# Substitutions in a minibinder against histidinol-phosphate aminotransferase 2

The target is histidinol-phosphate aminotransferase 2 from Cupriavidus pinatubonensis, and the binder is a 73-residue protein with three helices. Every structure and outcome described here is computed, not measured.

Target sequence, possibly one domain of the protein: MSVVDPSLIERIIRDDVRAMGAYHVPDSHGLVKLDAMENPYRLPPALRSELAARLGEVALNRYPVPSSEALRAKLKEVMQVPAGMEVLLGNGSDEIISMLALAAARPGAKVMAPVPGFVMYAMSAQFAGLEFVGVPLRADFTLDRGAMLAAMAEHQPAIVYLAYPNNPTGNLFDAADMEAIVRAAQGSVCRSLVVVDEAYQPFAQESWMSRLTDFGNLLVMRTVSKLGLAGIRLGYVAGDPQWLEQLDKVRPPYNVNVLTEATALFALEHVAVLDEQAAQLRAERSRVAEGMAAHGGVTVFPSAANFLLARVPDAAQTFDRLLARKVLIKNVSKMHPLLANCLRVTVSTPEENAQFLEAFAASLQD

Starting design: MTKEEIEKEEKKDLKKLRKMVDKLIKQVYANDVDYEFMMAVLKMFYEIHKKYGPSPDYNLLASRLHNAFKDAY

A model of the two together, with the target as the first chain:
């Protein structure tokens, strides 16, 4: 028997909230989870013990240092941010995308990116009142320089996102095409801030970070999530202090909690371990790609990420059959017309990759 | 339009957006997001923002959709 008066709930809680169904995140218990581009590796046991001791010394009773100066300095050092450039932290890189949209949301402002791409570019723009302009990739998912330049001339975007490598396609765009877009956005075609999103950089081993000194309209955005630290919710954007001081005005104070800061500092002291784990995933990426490509009717697209995009004869059927065999991947086939019959699979440990490949082979049979 | 008529129009538009957001969230959890529908939902957010500005109702719907897509796409 509850002492709660239901009429008080009706009085206090908005009708539309009361009418909402409960938010149910699907239960994925017991599945081999290859759907969310997660890094499967943990810190080695010795480092986990050392981290635990380090975290025990954190002053939990105090707010974070507002500037996050120690963490920003360590990121600049370890990630080779050019001299004279700064970093600004987000509670995940999606917070940085949201801050950029908020800061640039003048009447009529637009955000542009290639499509299919990361859905958050469009979502964050539209929520903040900017129009989103998607420019189709070529059928092989390469960047269409001519289409990009034409759209930039027509729409005059405030922000252009270039994911490097791209999600969900996995590929790096041609560096000459990328440079042509950044240069065209300096005034000859449009005046845009270009944000290169390097969420998957550990697997690409390519970066625009060093180019920050070459282009006054360039920012580089990253996350630690794909280095095996998804759970601490840390992203950052690197660039000229003049840009970052404007973004800092819309950043929530204390947005990075003290345990996240301490964990990130510790992990950056041991980045070589994280790099070795990424190297194992790159090797497994090649093996999984070869295993998938061995089947007739399957096209595996090039990847510089920790996932693979493949086209299969019937994506909905293959997805269902994999799930019936307890393997969860991502069906992206309805996410854009260019992704017809495409599936995205995360590259994981050799054991999980073997389970996937076995189930994938079985799922392609009539 | 009077202030009262504008508020009625806003409520209607937000009620429609809520239904669209609920449907899109179901597609996310079914791993079956339809691009044309997703873009229609995002356009509705843009049109409502342009016409009325953000509101508590608007912000709740944006937060729900953001959370459903978080880290998965």
């Amino acid at each position: 028997m509850s002492v709660v008066d239901p009429s008080l709930i009706e009085r206090i809680i908005r009708d539309d909230v009361r009418a909402m169904g409960a938010y149910h995140v699907p239960d994925s218990h017991g599945l081999v989870k290859l759907d969310a581009m997660e890094n499967p590796y943990r810190l080695p046991p010795a480092l986990r013990s050392e981290l635990a001791a380090r975290l025990g010394e954190v002053a939990l009773n105090r707010y974070p240092v507002p500037s996050s100066e120690a963490l920003r300095a360590k990121l600049k050092e370890v990630m080779q941010v050019p001299a004279g450039m700064e970093v600004l932290l987000g509670n995940g890189s999606d917070e940085i995308i949201s801050m950029l949209a908020l800061a640039a949301a003048r009447p009529g402002a637009k955000v542009m990116a290639p499509v299919p791409g990361f859905v958050m570019y469009a979502m964050s723009a539209q929520f903040a009142g900017l129009e989103f302009v998607g420019v189709p990739l070529r059928a092989d998912f390469t960047l269409d320089r001519g289409a990009m330049l034409a759209a930039m001339a027509e729409h005059q975007p405030a922000i252009v996102y270039l994911a490097y490598p791209n999600n969900p396609t996995g590929n790096l765009f041609d560096a000459a095409d990328m440079e042509a877009i950044v240069r065209a956005a300096q005034g000859s075609v449009c005046r845009s801030l270009v944000v290169v999103d390097e969420a998957y950089q550990p697997f690409a081993q390519e970066s625009w970070m060093s180019r920050l000194t070459d282009f006054g309209n360039l920012l580089v955005m990253r996350t630690v999530s794909k280095l095996g630290l998804a759970g601490i919710r840390l992203g950052y954007v690197a660039g000229d202090p003049q840009w970052l001081e404007q973004l800092d005005k819309v950043r929530p104070p204390y947005n990075v909690n003290v345990l996240t800061e301490a964990t990130a500092l510790f992990a950056l002291e041991h980045v070589a371990v994280l790099d070795e784990q990424a190297a194992q995933l790159r090797a497994e990426r090649s093996r999984v790609a070869e295993g998938m490509a061995a089947h007739g009717g399957v096209t595996v697209f090039p990847s510089a990420a920790n996932f693979l995009l493949a086209r299969v004869p019937d994506a909905a059927q293959t997805f269902d059959r994999l799930l019936a065999r307890k393997v969860l991947i991502k069906n992206v086939s309805k996410m854009h017309p260019l992704l017809a019959n495409c599936l995205r699979v995360t590259v994981s440990t050799p054991e999980e990759n073997a389970q996937f490949l076995e189930a994938f082979a079985a799922s392609l049979q009539d | 339009m009077t202030k009262e008529e504008i508020e009625k129009e806003e409520k209607k538009d937000l009620k429609k957006l809520r239904k669209m957001v609920d449907k899109l969230i179901k597609q996310v959890y079914a791993n079956d997001v339809d691009y044309e529908f997703m873009m229609a939902v995002l356009k509705m957010f843009y049109e409502i923002h342009k016409k009325y500005g953000p509101s508590p109702d608007y912000n709740l719907l944006a937060s729900r959709l953001h959370n459903a897509f978080k880290d998965a796409y």

Helices 2 and 3 of the binder lay Met38, Leu42, Phe45, Ala62, Leu65 and Phe69 against a hydrophobic patch around target Val119, Met123 and Phe127. Helix 1 meets target Tyr23, Val25 and Pro26, and the loop after it follows the target from Ile329 to Met335. Along helix 3, binder Asp57 and Asp71 form salt bridges with target Arg14 and Arg233, respectively.

## Round 1: Tyr46 to Phe and Tyr58 to Leu

Changing binder Tyr46 to Phe and Tyr58 to Leu leaves the ranking about the same. Phe46 keeps the contacts with target Gly129, Leu130 and Glu131 and adds Gln126. Leu58 loses the tyrosine's packing against target Phe127 and its hydrogen bonds to the backbone of Gln126 and Phe127. The effects may be small or may cancel. Neither substitution is kept.

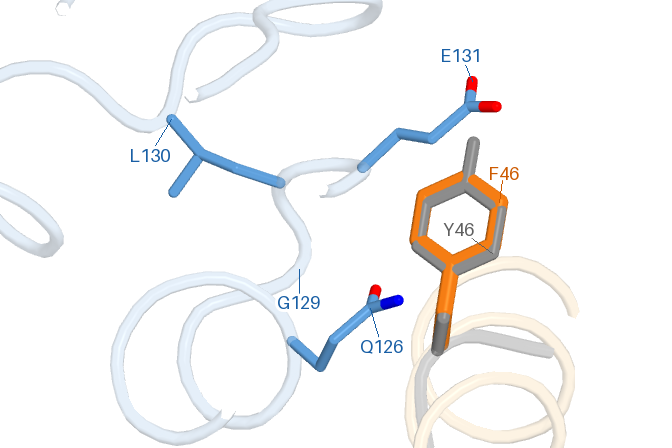
Binder Tyr46 to Phe, with the old side chain in gray, the new one in orange and target Gln126, Gly129, Leu130 and Glu131 in blue. These views use one predicted model apiece and draw its polar contacts as dashes; the text follows the consensus of the predictions, so the two can differ.

## Round 2: Asp71 to Arg

Binder Asp71 to Arg brings no clear predicted change. The salt bridge to target Arg233 gives way to packing against Tyr23, while contacts shift elsewhere, with binder Tyr29 leaving target Val25 and Pro26. Tolerance of a charge reversal suggests that this bridge is dispensable. The starting design stays.

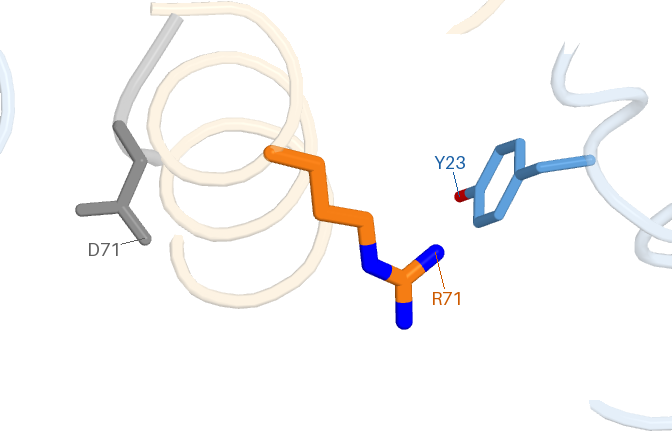
Binder Asp71 to Arg beside target Tyr23, with the old binder overlaid on the new pose.

## Round 3: Tyr35 to Pro

Binder Tyr35 to Pro, in helix 2, is a large predicted loss and is dropped. Tyrosine lies against target Met335, His336 and Pro337 and shares a backbone hydrogen bond with Lys334. The proline variant cannot be placed reliably on the target. Proline lacks both an aromatic ring and a backbone NH, so lost packing, lost hydrogen bonding or a distorted backbone could each be responsible.

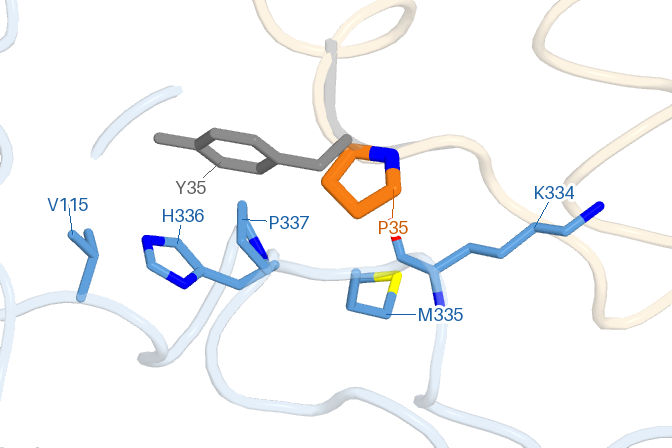
Binder Tyr35 to Pro, overlaid on the earlier pose, with target Val115, Lys334, Met335, His336 and Pro337.

## Round 4: Ala72 to Ile

With binder Ala72 to Ile, the design ranks about level with the start. Alanine, at the end of helix 3, hydrogen-bonds through its backbone to target Arg344, whereas isoleucine only grazes Asp35, Lys330 and Arg344. The added bulk seems to find no pocket to fill and is not retained.

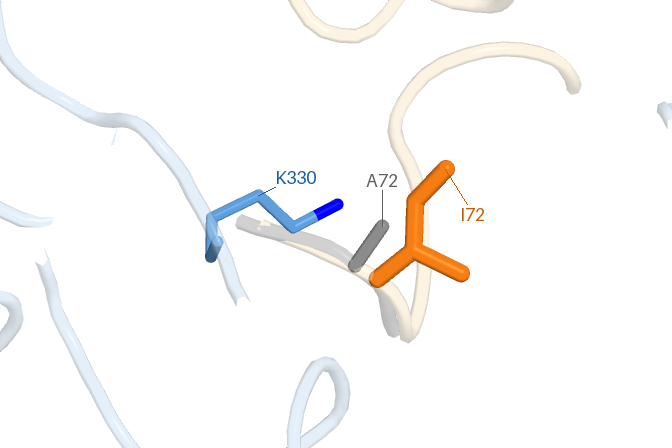
Binder Ala72 to Ile near target Lys330.

## Round 5: Asn31 to Gln

Binder Asn31 to Gln ranks far higher and gives the best design so far. From the loop between helices 1 and 2, both amides rest against target Phe319 and Lys330 and hydrogen-bond to the backbone of Ile329 and Asn331. Only asparagine also packs against target Asn331, so the contacts do not explain the gain. Glutamine's extra methylene may let the same hydrogen bonds form with less strain.

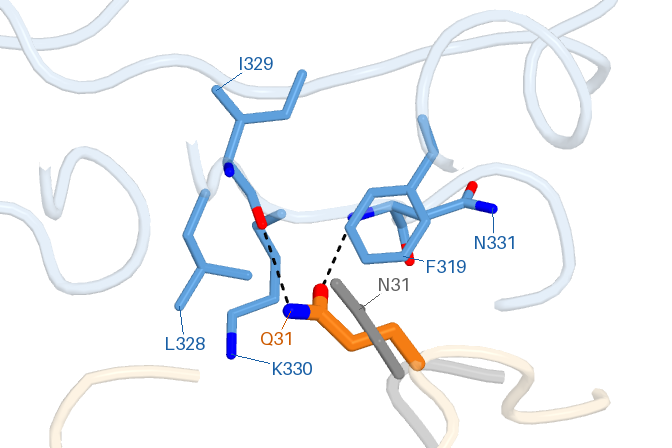
Binder Asn31 to Gln among target Phe319, Leu328, Ile329, Lys330 and Asn331.

## Round 6: Tyr73 to Phe

Changing the binder's terminal Tyr73 to Phe is expected to reduce affinity. Tyrosine touches target Lys330 and Met335, while phenylalanine keeps only Met335. The two differ by a hydroxyl, which may help hold the ring beside the lysine. Tyr73 stays.

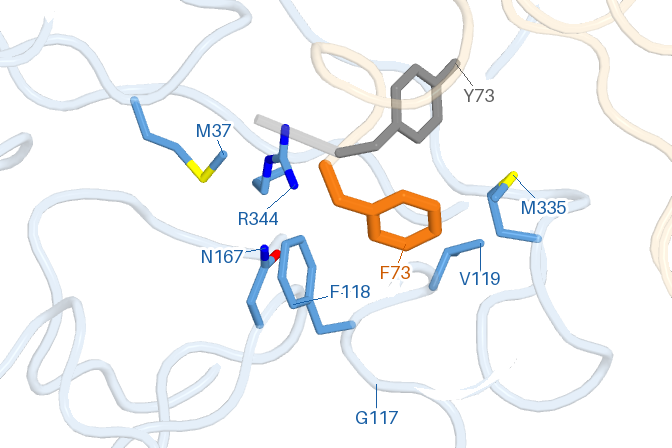
Binder Tyr73 to Phe, with target residues including Phe118, Asn167, Met335 and Arg344.

## Round 7: Asp57 to Ser and Asp71 to Gly

The variant combining binder Asp57 to Ser and Asp71 to Gly outperforms the best design so far in silico, and both substitutions carry forward. Asp57 pairs with target Arg14 but also sits near the negative Asp16. Serine gives up the bridge and hydrogen-bonds to Asp16, plausibly relieving repulsion.

Binder Asp71 has no consistent partner by this stage, and Gly71 merely brushes target Ala36. Target Tyr23 also gains a hydrogen bond with binder Arg64 and loses contact with binder Ile25. Neither substitution can be credited alone.

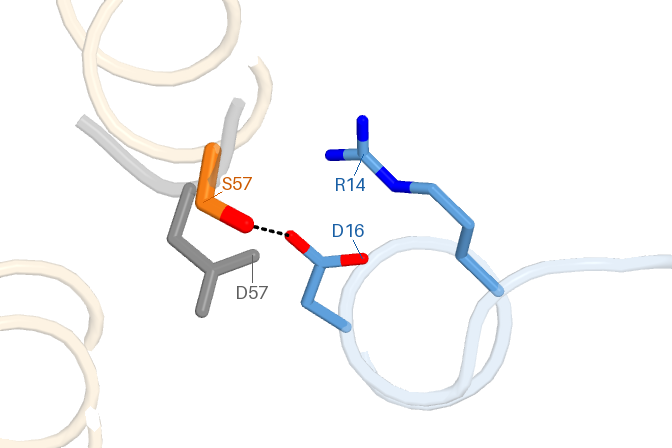
Binder Asp57 to Ser beside target Arg14 and Asp16.

## Round 8: Lys70 to Ala

Binder Lys70 to Ala is roughly neutral in silico and is not adopted. It removes a positive charge near target Arg233 and leaves only glancing contacts with Asp94 and Met120. The repulsion may cost little because a flexible lysine can turn toward solvent.

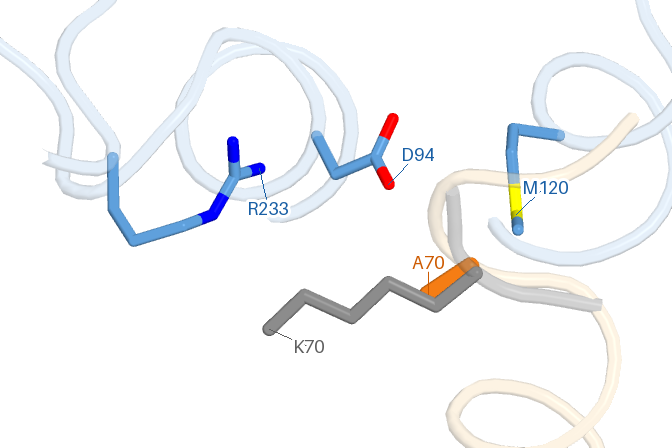
Binder Lys70 to Ala with target Asp94, Met120 and Arg233.

## Round 9: Gln31 to Asn and Leu61 to Ile

Together, binder Gln31 to Asn and Leu61 to Ile rank lower, and both are discarded. Asn31 resumes its original contacts, neither residue at position 61 engages the target consistently, and binder Arg18 picks up target Met20. Round 5 points to the shorter amide as the likely cause, although an effect of the beta-branched isoleucine on helix 3 cannot be excluded.

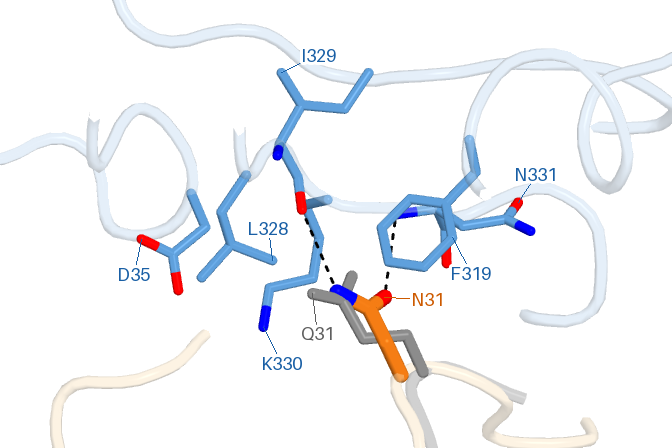
Binder Gln31 to Asn with target Asp35, Phe319 and Leu328 through Asn331.

## Round 10: Gln31 to Glu and Ser57 to Arg

Pairing binder Gln31 to Glu with Ser57 to Arg is expected to reduce affinity greatly. Glu31 gains a salt bridge to target Lys330 but loses the hydrogen bonds to the backbone of Ile329 and Asn331, perhaps because a carboxylate cannot donate them as an amide can. Arg57 loses serine's hydrogen bond to target Asp16 and only skims that residue and Arg14. Other contacts also rearrange, and the loss cannot be divided between the substitutions. Neither is kept.

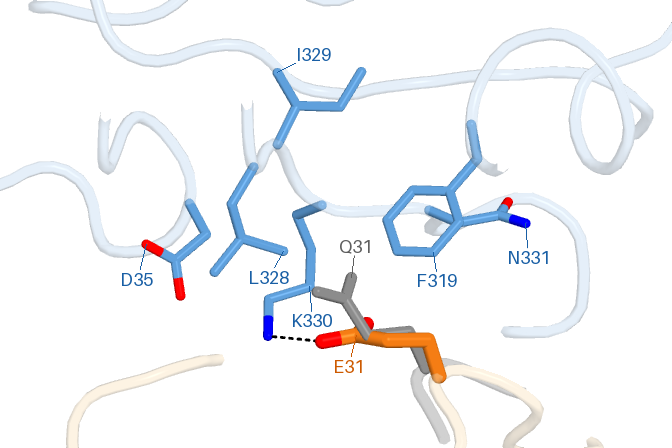
Binder Gln31 to Glu with target Asp35, Phe319 and Leu328 through Asn331.

## Round 11: Leu60 to Asp

Binder Leu60 to Asp, in helix 3, is a predicted gain and joins the best design so far. Leucine, by now resting on target Met20, gives way to a carboxylate that forms a salt bridge with Arg14. That attraction appears to outweigh the nearby negative charge of target Asp16. Changes elsewhere may contribute: binder Asp22 now meets target Tyr23, while binder Tyr29 leaves target His24 and binder Arg64 loses its hydrogen bond to Tyr23.

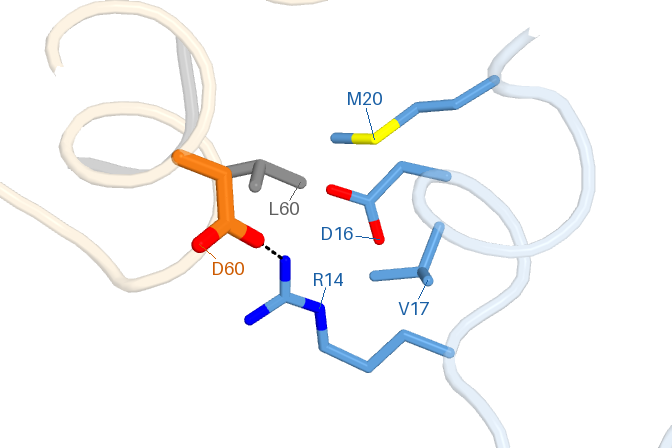
Binder Leu60 to Asp near target Arg14, Asp16, Val17 and Met20.

## Round 12: Met39 to Glu and Leu42 to Ile

With binder Met39 to Glu and Leu42 to Ile, both in helix 2, the design underperforms by a wide margin in silico. Position 39 loses a faint contact with target Phe132. Ile42 still meets target Met123 and Gln126, but lacks leucine's contact with Ala122 and its backbone hydrogen bond to Gln126. Isoleucine may fit the patch poorly, though the new charge at position 39 could also matter. Both are dropped.

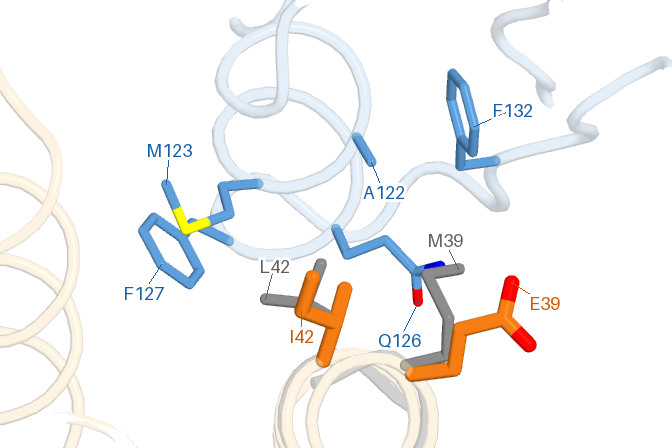
Binder Leu42 to Ile and Met39 to Glu with target Ala122, Met123, Gln126, Phe127 and Phe132.

## Round 13: Ala62 to Gly

Binder Ala62 to Gly ranks lower, so alanine remains. Its methyl group sits against target Phe127, which glycine scarcely reaches. Lost packing and glycine's weaker preference for a helix are both plausible causes.

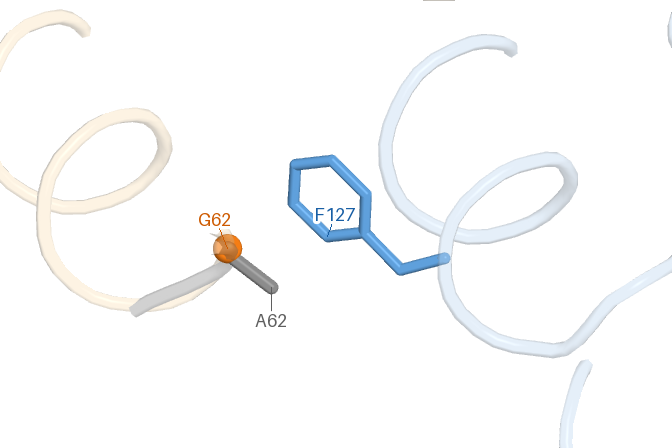
Binder Ala62 to Gly beside target Phe127.

## Round 14: Val33 to Tyr

A predicted loss follows from binder Val33 to Tyr, which is not kept. Both side chains reach target Met335 from the loop, so local contacts offer little explanation. Binder Tyr73 loses a backbone hydrogen bond to target Arg344, suggesting that the larger ring may nudge the binder's C-terminus.

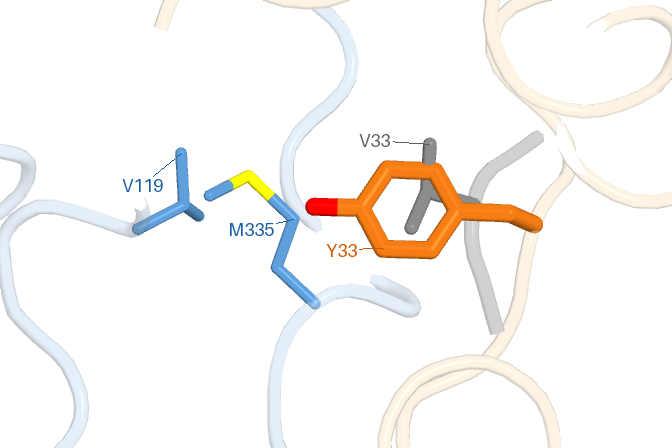
Binder Val33 to Tyr near target Val119 and Met335.

## The final design and what the target wants

The best design overall comes from round 11 and ranks far higher than the start, with a confidently predicted interface. It carries Asn31 to Gln, Asp57 to Ser, Leu60 to Asp and Asp71 to Gly.

Final design: MTKEEIEKEEKKDLKKLRKMVDKLIKQVYAQDVDYEFMMAVLKMFYEIHKKYGPSPSYNDLASRLHNAFKGAY

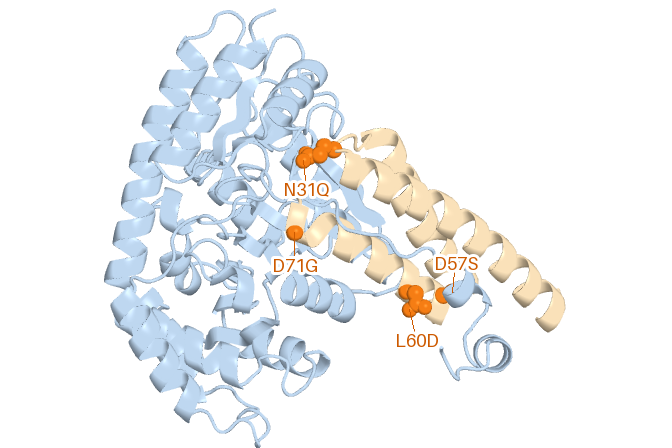
The final complex, with the target in pale blue, the binder in pale orange and side chains that differ from the start as orange spheres.

The predictions favor a close-fitting hydrophobic face over target Val119, Met123 and Phe127, including leucine at binder position 42 and alanine at 62. Along target Ile329 to Pro337, they favor glutamine at binder position 31 to hydrogen-bond with the backbone, compact valine at 33, and tyrosines at 35 and 73. Near target Arg14 and Asp16, they favor aspartate at binder position 60 and a small, neutral serine at 57, the latter introduced only alongside Gly71.

Binder positions 70, 71 and 72 tolerate the changes tried. The predictions argue against proline at 35, glycine at 62, tyrosine at 33 and removing the hydroxyl at 73. They also strongly disfavor Glu31 with Arg57, and Glu39 with Ile42, each judged only as a pair.